Engineer: The site features a tryptophan on a helix of our target, a DUF507 family protein from Chloroflexota. The binder is an antibody Fv.

Target: MPFYTVNLDPILEELDIPMIKSARIEVDRYIQEILGTIDADSETVWPLLHEKLQDPVWAEDFKKQLKAKWDARDWRKGLLS

Starting Fv: VH: QVQLQESGPGLVAPSQSLSITCTVSGFSVSFSVVNWVRQPPGKGLEWLGMIWGFGKTAYNSALKSRLSISKDNSKSQVFLKMNSLHTDDTARYYCARSSDGSADYWGQGTTVTVSS VL: DIVLTQSPASLSASVGETVTITCRASGNVDDNLAWYQQKQGKSPQLLVYYADDLADGVPSRFSGSGSGTQYSLKINSLQPDDFGSYYCQHNYSGTITFGGGTKLEIK

Structure prediction before any mutation:
Amino acid sequence: MPFYTVNLDPILEELDIPMIKSARIEVDRYIQEILGTIDADSETVWPLLHEKLQDPVWAEDFKKQLKAKWDARDWRKGLLS
Amino acid sequence: QVQLQESGPGLVAPSQSLSITCTVSGFSVSFSVVNWVRQPPGKGLEWLGMIWGFGKTAYNSALKSRLSISKDNSKSQVFLKMNSLHTDDTARYYCARSSDGSADYWGQGTTVTVSS
Amino acid sequence: DIVLTQSPASLSASVGETVTITCRASGNVDDNLAWYQQKQGKSPQLLVYYADDLADGVPSRFSGSGSGTQYSLKINSLQPDDFGSYYCQHNYSGTITFGGGTKLEIK
């Protein structure tokens, strides 16, 4: 479980991404794509993401990328996996 | 080792303010969500509010006008302030870390008695 | 706000019995539901999160189930250490609410 995503709830709310288990799993996948990490655990992902989010310019671009990935998702494929 | 410990005044008079400090170790308050929960004697758990790693707060709507949660990242401390105390605010007060939307580590709690 | 109603409010049972405690939500919480055990004089301890995931170190005789507005905690083969109070909790939509609790007493 990508437990670190609870720290992003204000961002998820802003982006209209539901705060449910299946969505958090997808969000973690997208975050790792944005960060360039591969199958990393929460202890690796969260400190890296947290540091990058301190930069307001990076943070705004991150939100745009995350929303775009979320809006383009294949729900049937994610649900059947 | 994740630990949380509450420190509060014990006894407080009605109409005064309550201040409780949660001191944590084994994790960073910059990275984590911390909750405040209370339990009156012989009664159930009541969520008071939380603070996210970036400092945003959320509160129990029934108590929001009297509550303030803040933190000091460098001291690993989270603070609860409650104004205009009533005797009904007598309770054990806990801080707890959230993981996956649930509170996985709890402090031992500190008892606050509001009595004239 | 979503209200969680637990039933029963209290329950007497013997060691070795199987019991089920229920939690009904006033609106859909989409499996954002946790269960806690609290022994008298102790802090709550997480048992179950996301409706049916066991927390680390929790014995497999505990199980959570349910979806939508109806959730249950089942305890198989009650042990002496299982007596105490049980609370459900939701964290849907950025706020948190606890159920009223269920007191499990030895018969």
């Amino acid at each position: 479980m990508p437990f670190y995503t609870v720290n992003l709830d204000p961002i998820l709310e802003e982006l209209d991404i539901p705060m449910i288990k299946s969505a958090r799993i997808e969000v973690d996948r997208y975050i790792q794509e944005i960060l360039g990490t591969i199958d990393a655990d929460s202890e690796t992902v969260w400190p890296l993401l947290h540091e990058k989010l301190q930069d307001p310019v990076w943070a705004e671009d991150f939100k745009k990328q995350l929303k775009a990935k979320w809006d383009a998702r294949d729900w049937r494929k994610g649900l059947l996996s | 080792q994740v630990q949380l410990q509450e420190s509060g005044p014990g006894l407080v008079a009605p109409s005064q303010s309550l201040s409780i400090t949660c001191t944590v170790s084994g994790f960073s308050v910059s990275f984590s969500v911390v909750n405040w929960v209370r339990q009156p004697p012989g009664k159930g758990l009541e969520w008071l509010g939380m603070i996210w790693g970036f400092g945003k707060t959320a509160y129990n709507s029934a108590l929001k006008s009297r509550l303030s949660i803040s933190k000091d990242n460098s001291k690993s401390q989270v603070f609860l302030k409650m104004n205009s105390l009533h005797t009904d605010d007598t309770a054990r007060y806990y801080c707890a870390r959230s993981s996956d939307g649930s509170a996985d580590y709890w402090g031992q709690g500190t008892t606050v008695t509001v009595s004239s | 706000d979503i209200v969680l109603t637990q039933s029963p409010a209290s329950l007497s049972a013997s060691v070795g019995e199987t019991v089920t405690i229920t939690c009904r939500a006033s609106g859909n919480v989409d499996d954002n539901l946790a269960w806690y055990q609290q022994k008298q004089g102790k802090s709550p301890q997480l048992l179950v999160y996301y409706a049916d995931d066991l927390a680390d170190g929790v014995p497999s005789r505990f199980s959570g189930s349910g979806s939508g507005t109806q959730y249950s905690l089942k305890i198989n083969s009650l042990q002496p250490d299982d007596f105490g109070s049980y609370y459900c909790q939701h964290n849907y939509s950025g706020t948190i609410t606890f159920g009223g609790g269920t007191k499990l007493e030895i018969k």

Analyst: Every structure and binding verdict here comes from computation, not experiment. Numbering is sequential along each chain; binder residues are labelled heavy or light, and the rest are the target's. That tryptophan, Trp46, lies against heavy Phe31 and heavy Phe54.

Engineer: What does heavy F31Y+W52Y+F54G+G101W do?

Analyst: Computed binding goes down sharply, with no reliable placement of the Fv. Heavy Trp52 normally hydrogen-bonds to the Val6 backbone and covers Asn7, Asp9 and Pro10. Changing it and both rings beside Trp46 may remove too much support.

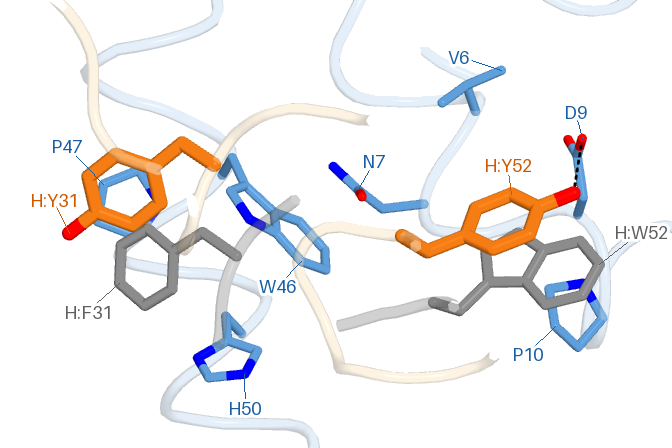
Heavy F31Y+W52Y near Trp46 and Val6, with old side chains gray, new ones orange and target residues blue. In every panel, a dashed line is a polar contact in that particular model; some don't hold up in repeat predictions, and the text doesn't count them.

Engineer: And heavy S99R?

Analyst: It is predicted to bind far more tightly and becomes the parent sequence. Serine only grazes Phe3, whereas arginine rests against it, probably thanks to its longer reach.

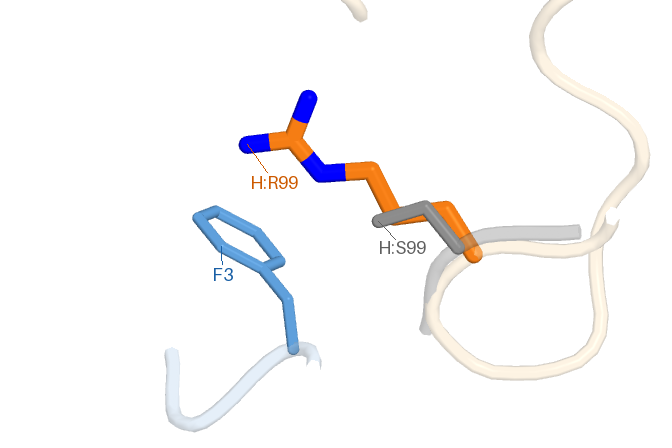
Heavy S99R beside Phe3.

Engineer: What about heavy F31L?

Analyst: Computed binding is about level, so the parent sequence stays. Leucine keeps the packing against Trp46, Pro47 and His50, suggesting that a ring is unnecessary. The backbone hydrogen bond to Trp46 persists, one to Asn7 goes, and heavy Arg99 gains a salt bridge to Glu43.

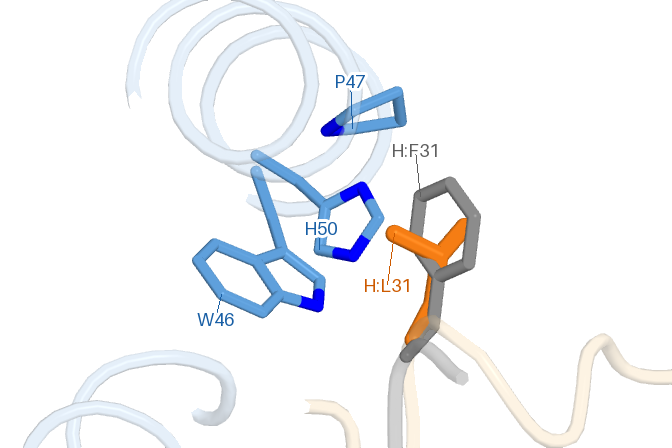
Heavy F31L with Trp46, Pro47 and His50.

Engineer: Heavy S32Y+V33I?

Analyst: This mutant performs about the same in silico and is not kept. Tyrosine skims Asn7 as serine does, while isoleucine retains valine's contact with Val6 but loses Asn7.

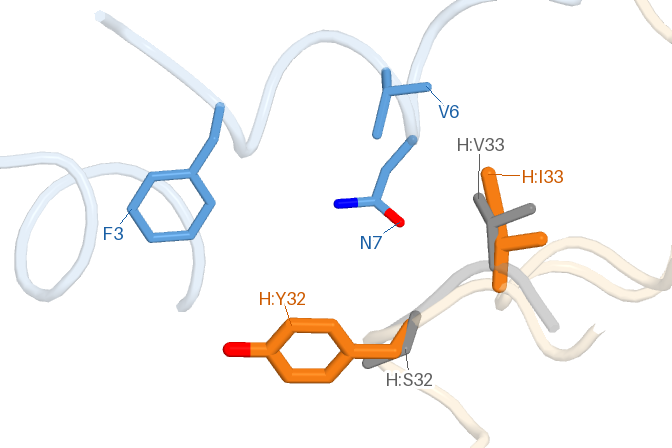
Heavy S32Y+V33I near Val6 and Asn7.

Engineer: How does heavy S32Q fare?

Analyst: It is predicted to bind much worse and is dropped. The faint Asn7 contact fades, and heavy Val33 loses Val6. Since tyrosine is tolerated in the previous mutant, size alone seems an unlikely cause; glutamine may unsettle the loop.

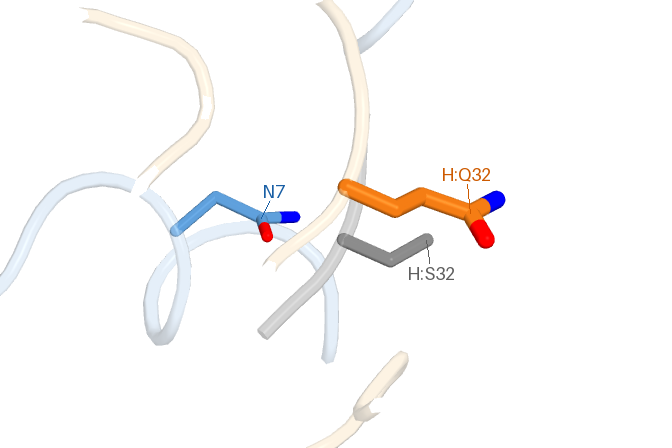
Heavy S32Q beside Asn7.

Engineer: What happens with heavy F54L+G101P?

Analyst: Computed binding goes up, and both substitutions enter the parent sequence. Leucine only brushes Trp46, His50 and Leu53, where phenylalanine packs, but proline settles against Val6, which glycine hardly reaches. That contact or a stiffer loop may outweigh the loss, though neither substitution is isolated.

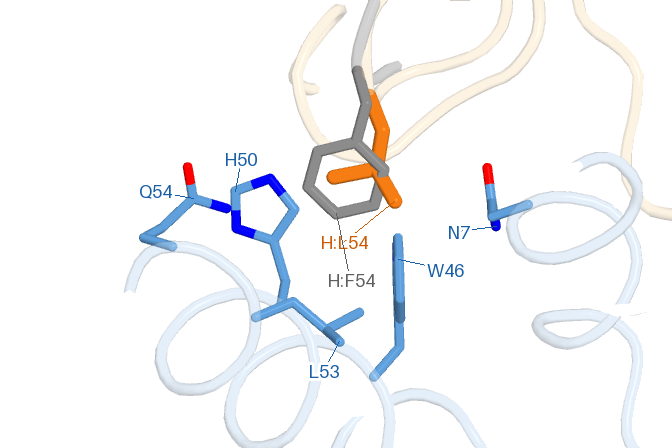
Heavy F54L with Trp46, His50 and Leu53.

Engineer: And heavy L54R+D100A?

Analyst: It underperforms in silico and is set aside. Arginine loses leucine's glancing contacts with Asn7, Trp46 and His50, while alanine sits more closely on Phe3 than aspartate. These contacts do not clearly explain the decline.

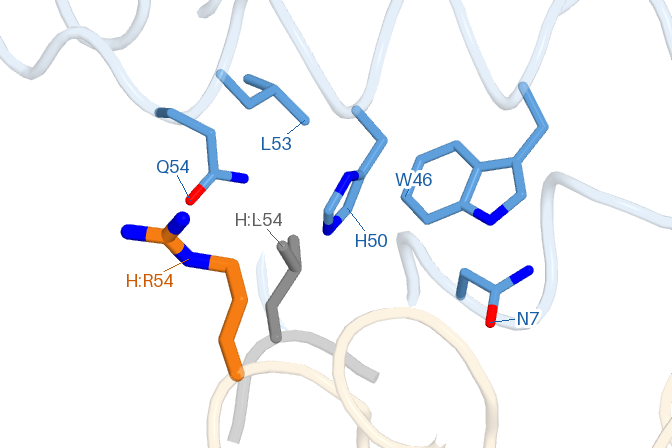
Heavy L54R near His50, Leu53 and Gln54.

Engineer: What about light D53Q?

Analyst: It is predicted to bind more weakly, so aspartate stays. Neutral glutamine gives up the salt bridge to Lys21, suggesting that the charge matters. Light Tyr50 also loses Lys21, and heavy Arg99 loses Phe3.

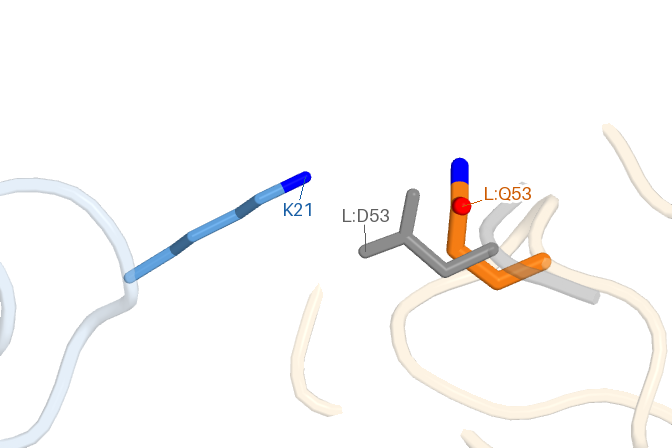
Light D53Q beside Lys21.

Engineer: Heavy V33M+W52R+R99S with light Y92F?

Analyst: That is computed to be highly unfavorable and is discarded; no dependable bound arrangement emerges. It reverses the helpful arginine substitution and replaces side chains covering Val6 and Asn7, so several losses may combine.

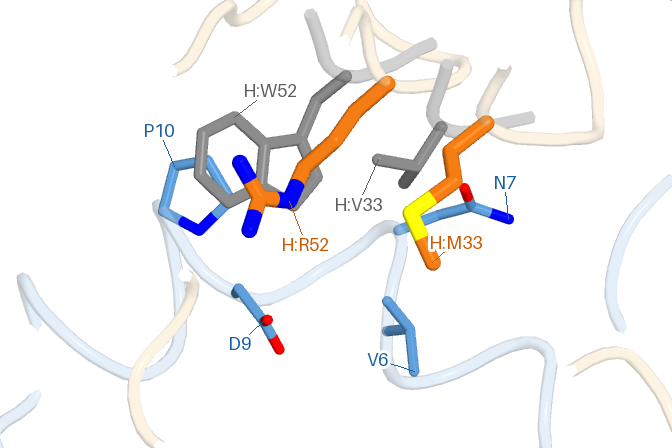
Heavy V33M+W52R with Val6, Asn7, Asp9 and Pro10.

Engineer: Heavy G53M+R99Y+P101L with light Y50D?

Analyst: Computed binding goes down steeply, leaving the parent sequence in place. The docking is too uncertain to assign new contacts. Light Tyr50 ordinarily lies against Met1 and Lys21 and hydrogen-bonds to Arg24. Removing its ring along with the bridge from heavy Arg99 to Glu43 plausibly weakens both chains' hold.

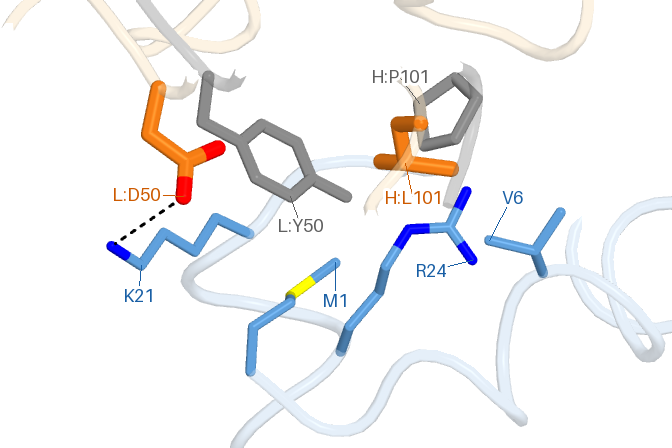
Light Y50D and heavy P101L near Met1, Val6, Lys21 and Arg24.

Engineer: Heavy F31L+G53A with light Y92L+G94L?

Analyst: This mutant outperforms in silico and becomes the parent sequence. Where the glycines offer little, heavy Ala53 meets Asn7 and light Leu94 lies across Asp9, Glu13 and Met19. Heavy F31L is neutral alone and light Leu92 remains peripheral, so filling those two gaps is the likeliest explanation, though unproven.

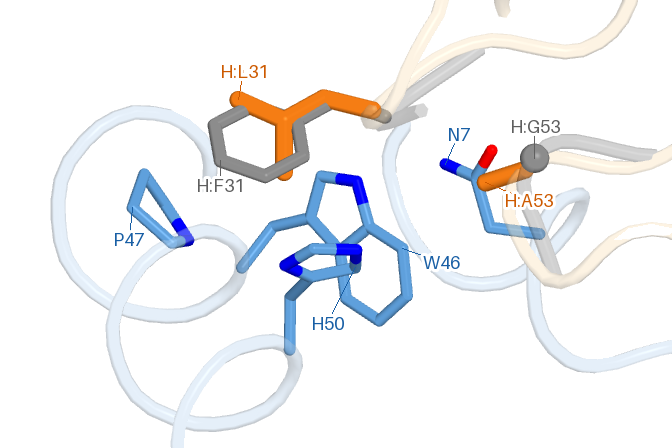
Heavy F31L+G53A with Asn7, Trp46, Pro47 and His50.

Engineer: How about heavy D100N+P101V with light I96Y?

Analyst: It is predicted to bind better, and all three carry forward. Heavy Asn100 keeps the Phe3 packing and adds a hydrogen bond between their backbones. Heavy Val101 retains Val6, which light Tyr96 now brushes, while heavy Val101 and light Tyr50 both lose Arg24. The backbone pairing may help, but credit cannot be divided.

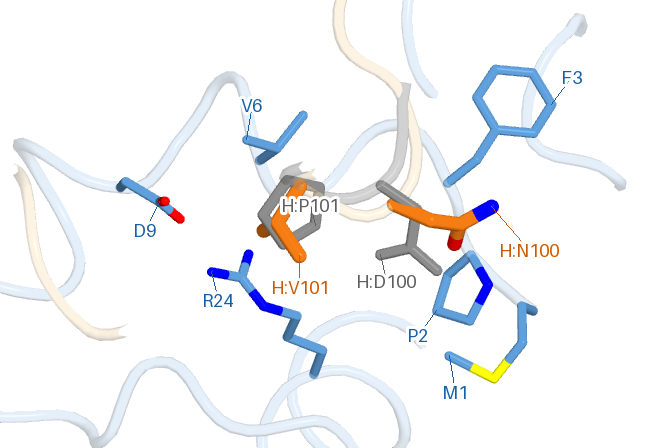
Heavy D100N+P101V near Phe3, Val6 and Arg24.

Engineer: And heavy N100H?

Analyst: Computed binding is essentially unchanged, so asparagine stays. Histidine preserves the Phe3 contacts, reaches Met1 and hydrogen-bonds to the Pro2 backbone. Extra contacts at a possibly mobile chain end may be worth little.

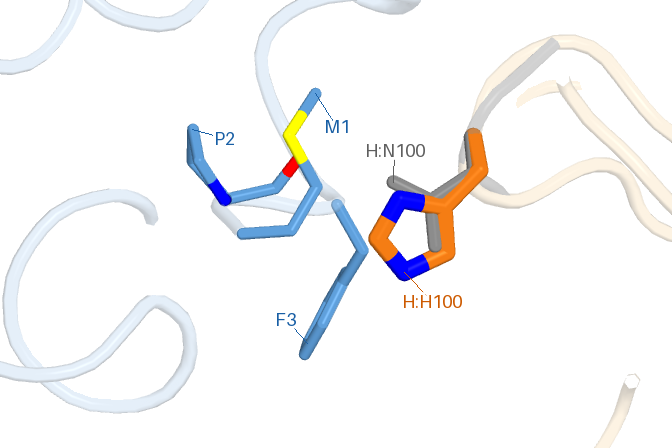
Heavy N100H with Met1, Pro2 and Phe3.

Engineer: Heavy S30R+K56R with light L92F?

Analyst: It roughly ties in silico and is not adopted. Heavy Arg30 adds packing and a hydrogen bond at His50, heavy Arg56 forms a salt bridge with Glu13, light Phe92 rests on Ile20, and light Asn32 bonds to the Met19 backbone. Heavy Ala53 loses Asn7, however, and stripping water from charged groups may offset the gains.

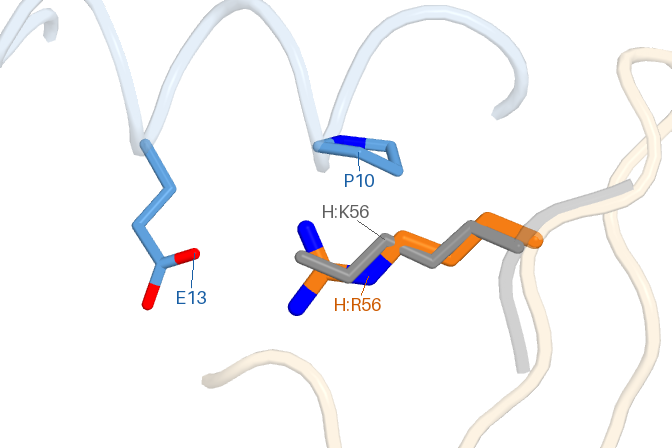
Heavy K56R with Pro10 and Glu13.

Engineer: What does heavy V33F+R99M do?

Analyst: It is predicted to bind far more weakly and is rejected. Phenylalanine keeps Val6 and Asn7, but methionine holds neither Phe3 nor Glu43. Other binder residues move onto Phe3, yet its backbone bond to heavy Asn100 disappears, and heavy Leu31 loses Pro47. Losing arginine is a plausible cause, as is crowding by the new ring.

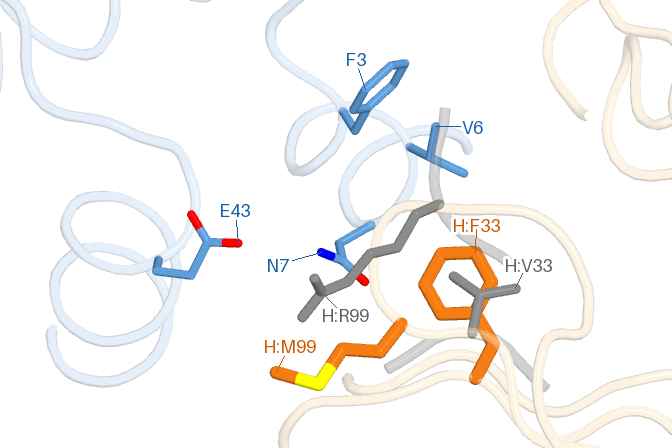
Heavy V33F+R99M with Phe3, Val6, Asn7 and Glu43.

Engineer: And heavy R99D with light D30S+D53S?

Analyst: It underperforms by a wide margin in silico, so the parent sequence stands. The salt bridges to Glu43 and Lys21 vanish, and the short aspartate may repel Glu43. Packing on Phe3, Ile20 and Pro47 loosens, and the backbone bond to Phe3 breaks.

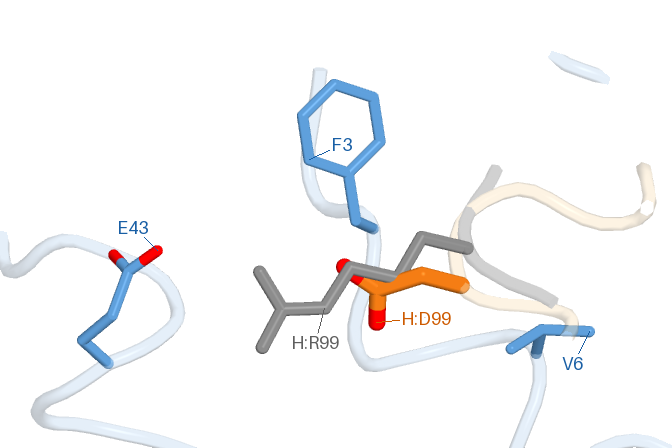
Heavy R99D near Phe3, Val6 and Glu43.

Engineer: Which design comes out best overall?

Analyst: The one carrying heavy F31L+G53A+F54L+S99R+D100N+G101V and light Y92L+G94L+I96Y. It is predicted to bind far better than the start, with a confidently modelled interface.

Final Fv: VH: QVQLQESGPGLVAPSQSLSITCTVSGFSVSLSVVNWVRQPPGKGLEWLGMIWALGKTAYNSALKSRLSISKDNSKSQVFLKMNSLHTDDTARYYCARSRNVSADYWGQGTTVTVSS VL: DIVLTQSPASLSASVGETVTITCRASGNVDDNLAWYQQKQGKSPQLLVYYADDLADGVPSRFSGSGSGTQYSLKINSLQPDDFGSYYCQHNLSLTYTFGGGTKLEIK

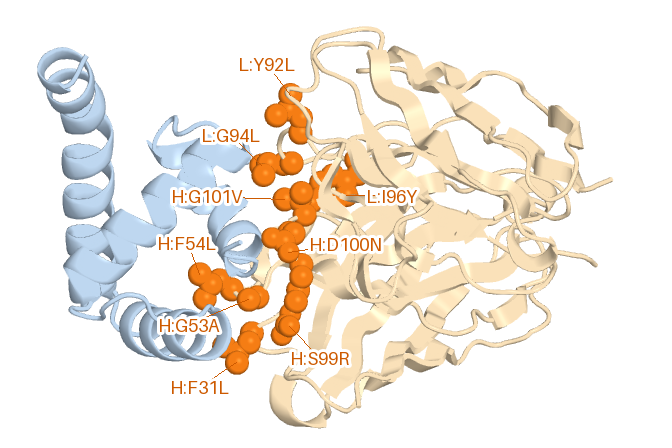
The whole final complex, with the target pale blue, the binder pale orange and side chains that differ from the start as orange spheres.

Engineer: So what does this target want from a binder?

Analyst: The predictions favor a long, positive side chain at heavy 99, reaching Phe3 and Glu43, and a negative one at light 53, facing Lys21. Single substitutions support both. At heavy 31, either leucine or phenylalanine supplies hydrophobic cover for Trp46, Pro47 and His50.

With less certainty, since the evidence comes from combined substitutions, they favor keeping the aromatic heavy Trp52 and light Tyr50, and placing compact nonpolar residues at heavy 33, 53 and 101 around Val6 and Asn7. The same goes for backbone pairing between heavy 100 and Phe3, and leucine at light 94 near Met19.

They argue against removing either salt bridge, putting glutamine at heavy 32, or replacing several anchoring residues together. Extra contacts at the rim do not by themselves raise computed binding.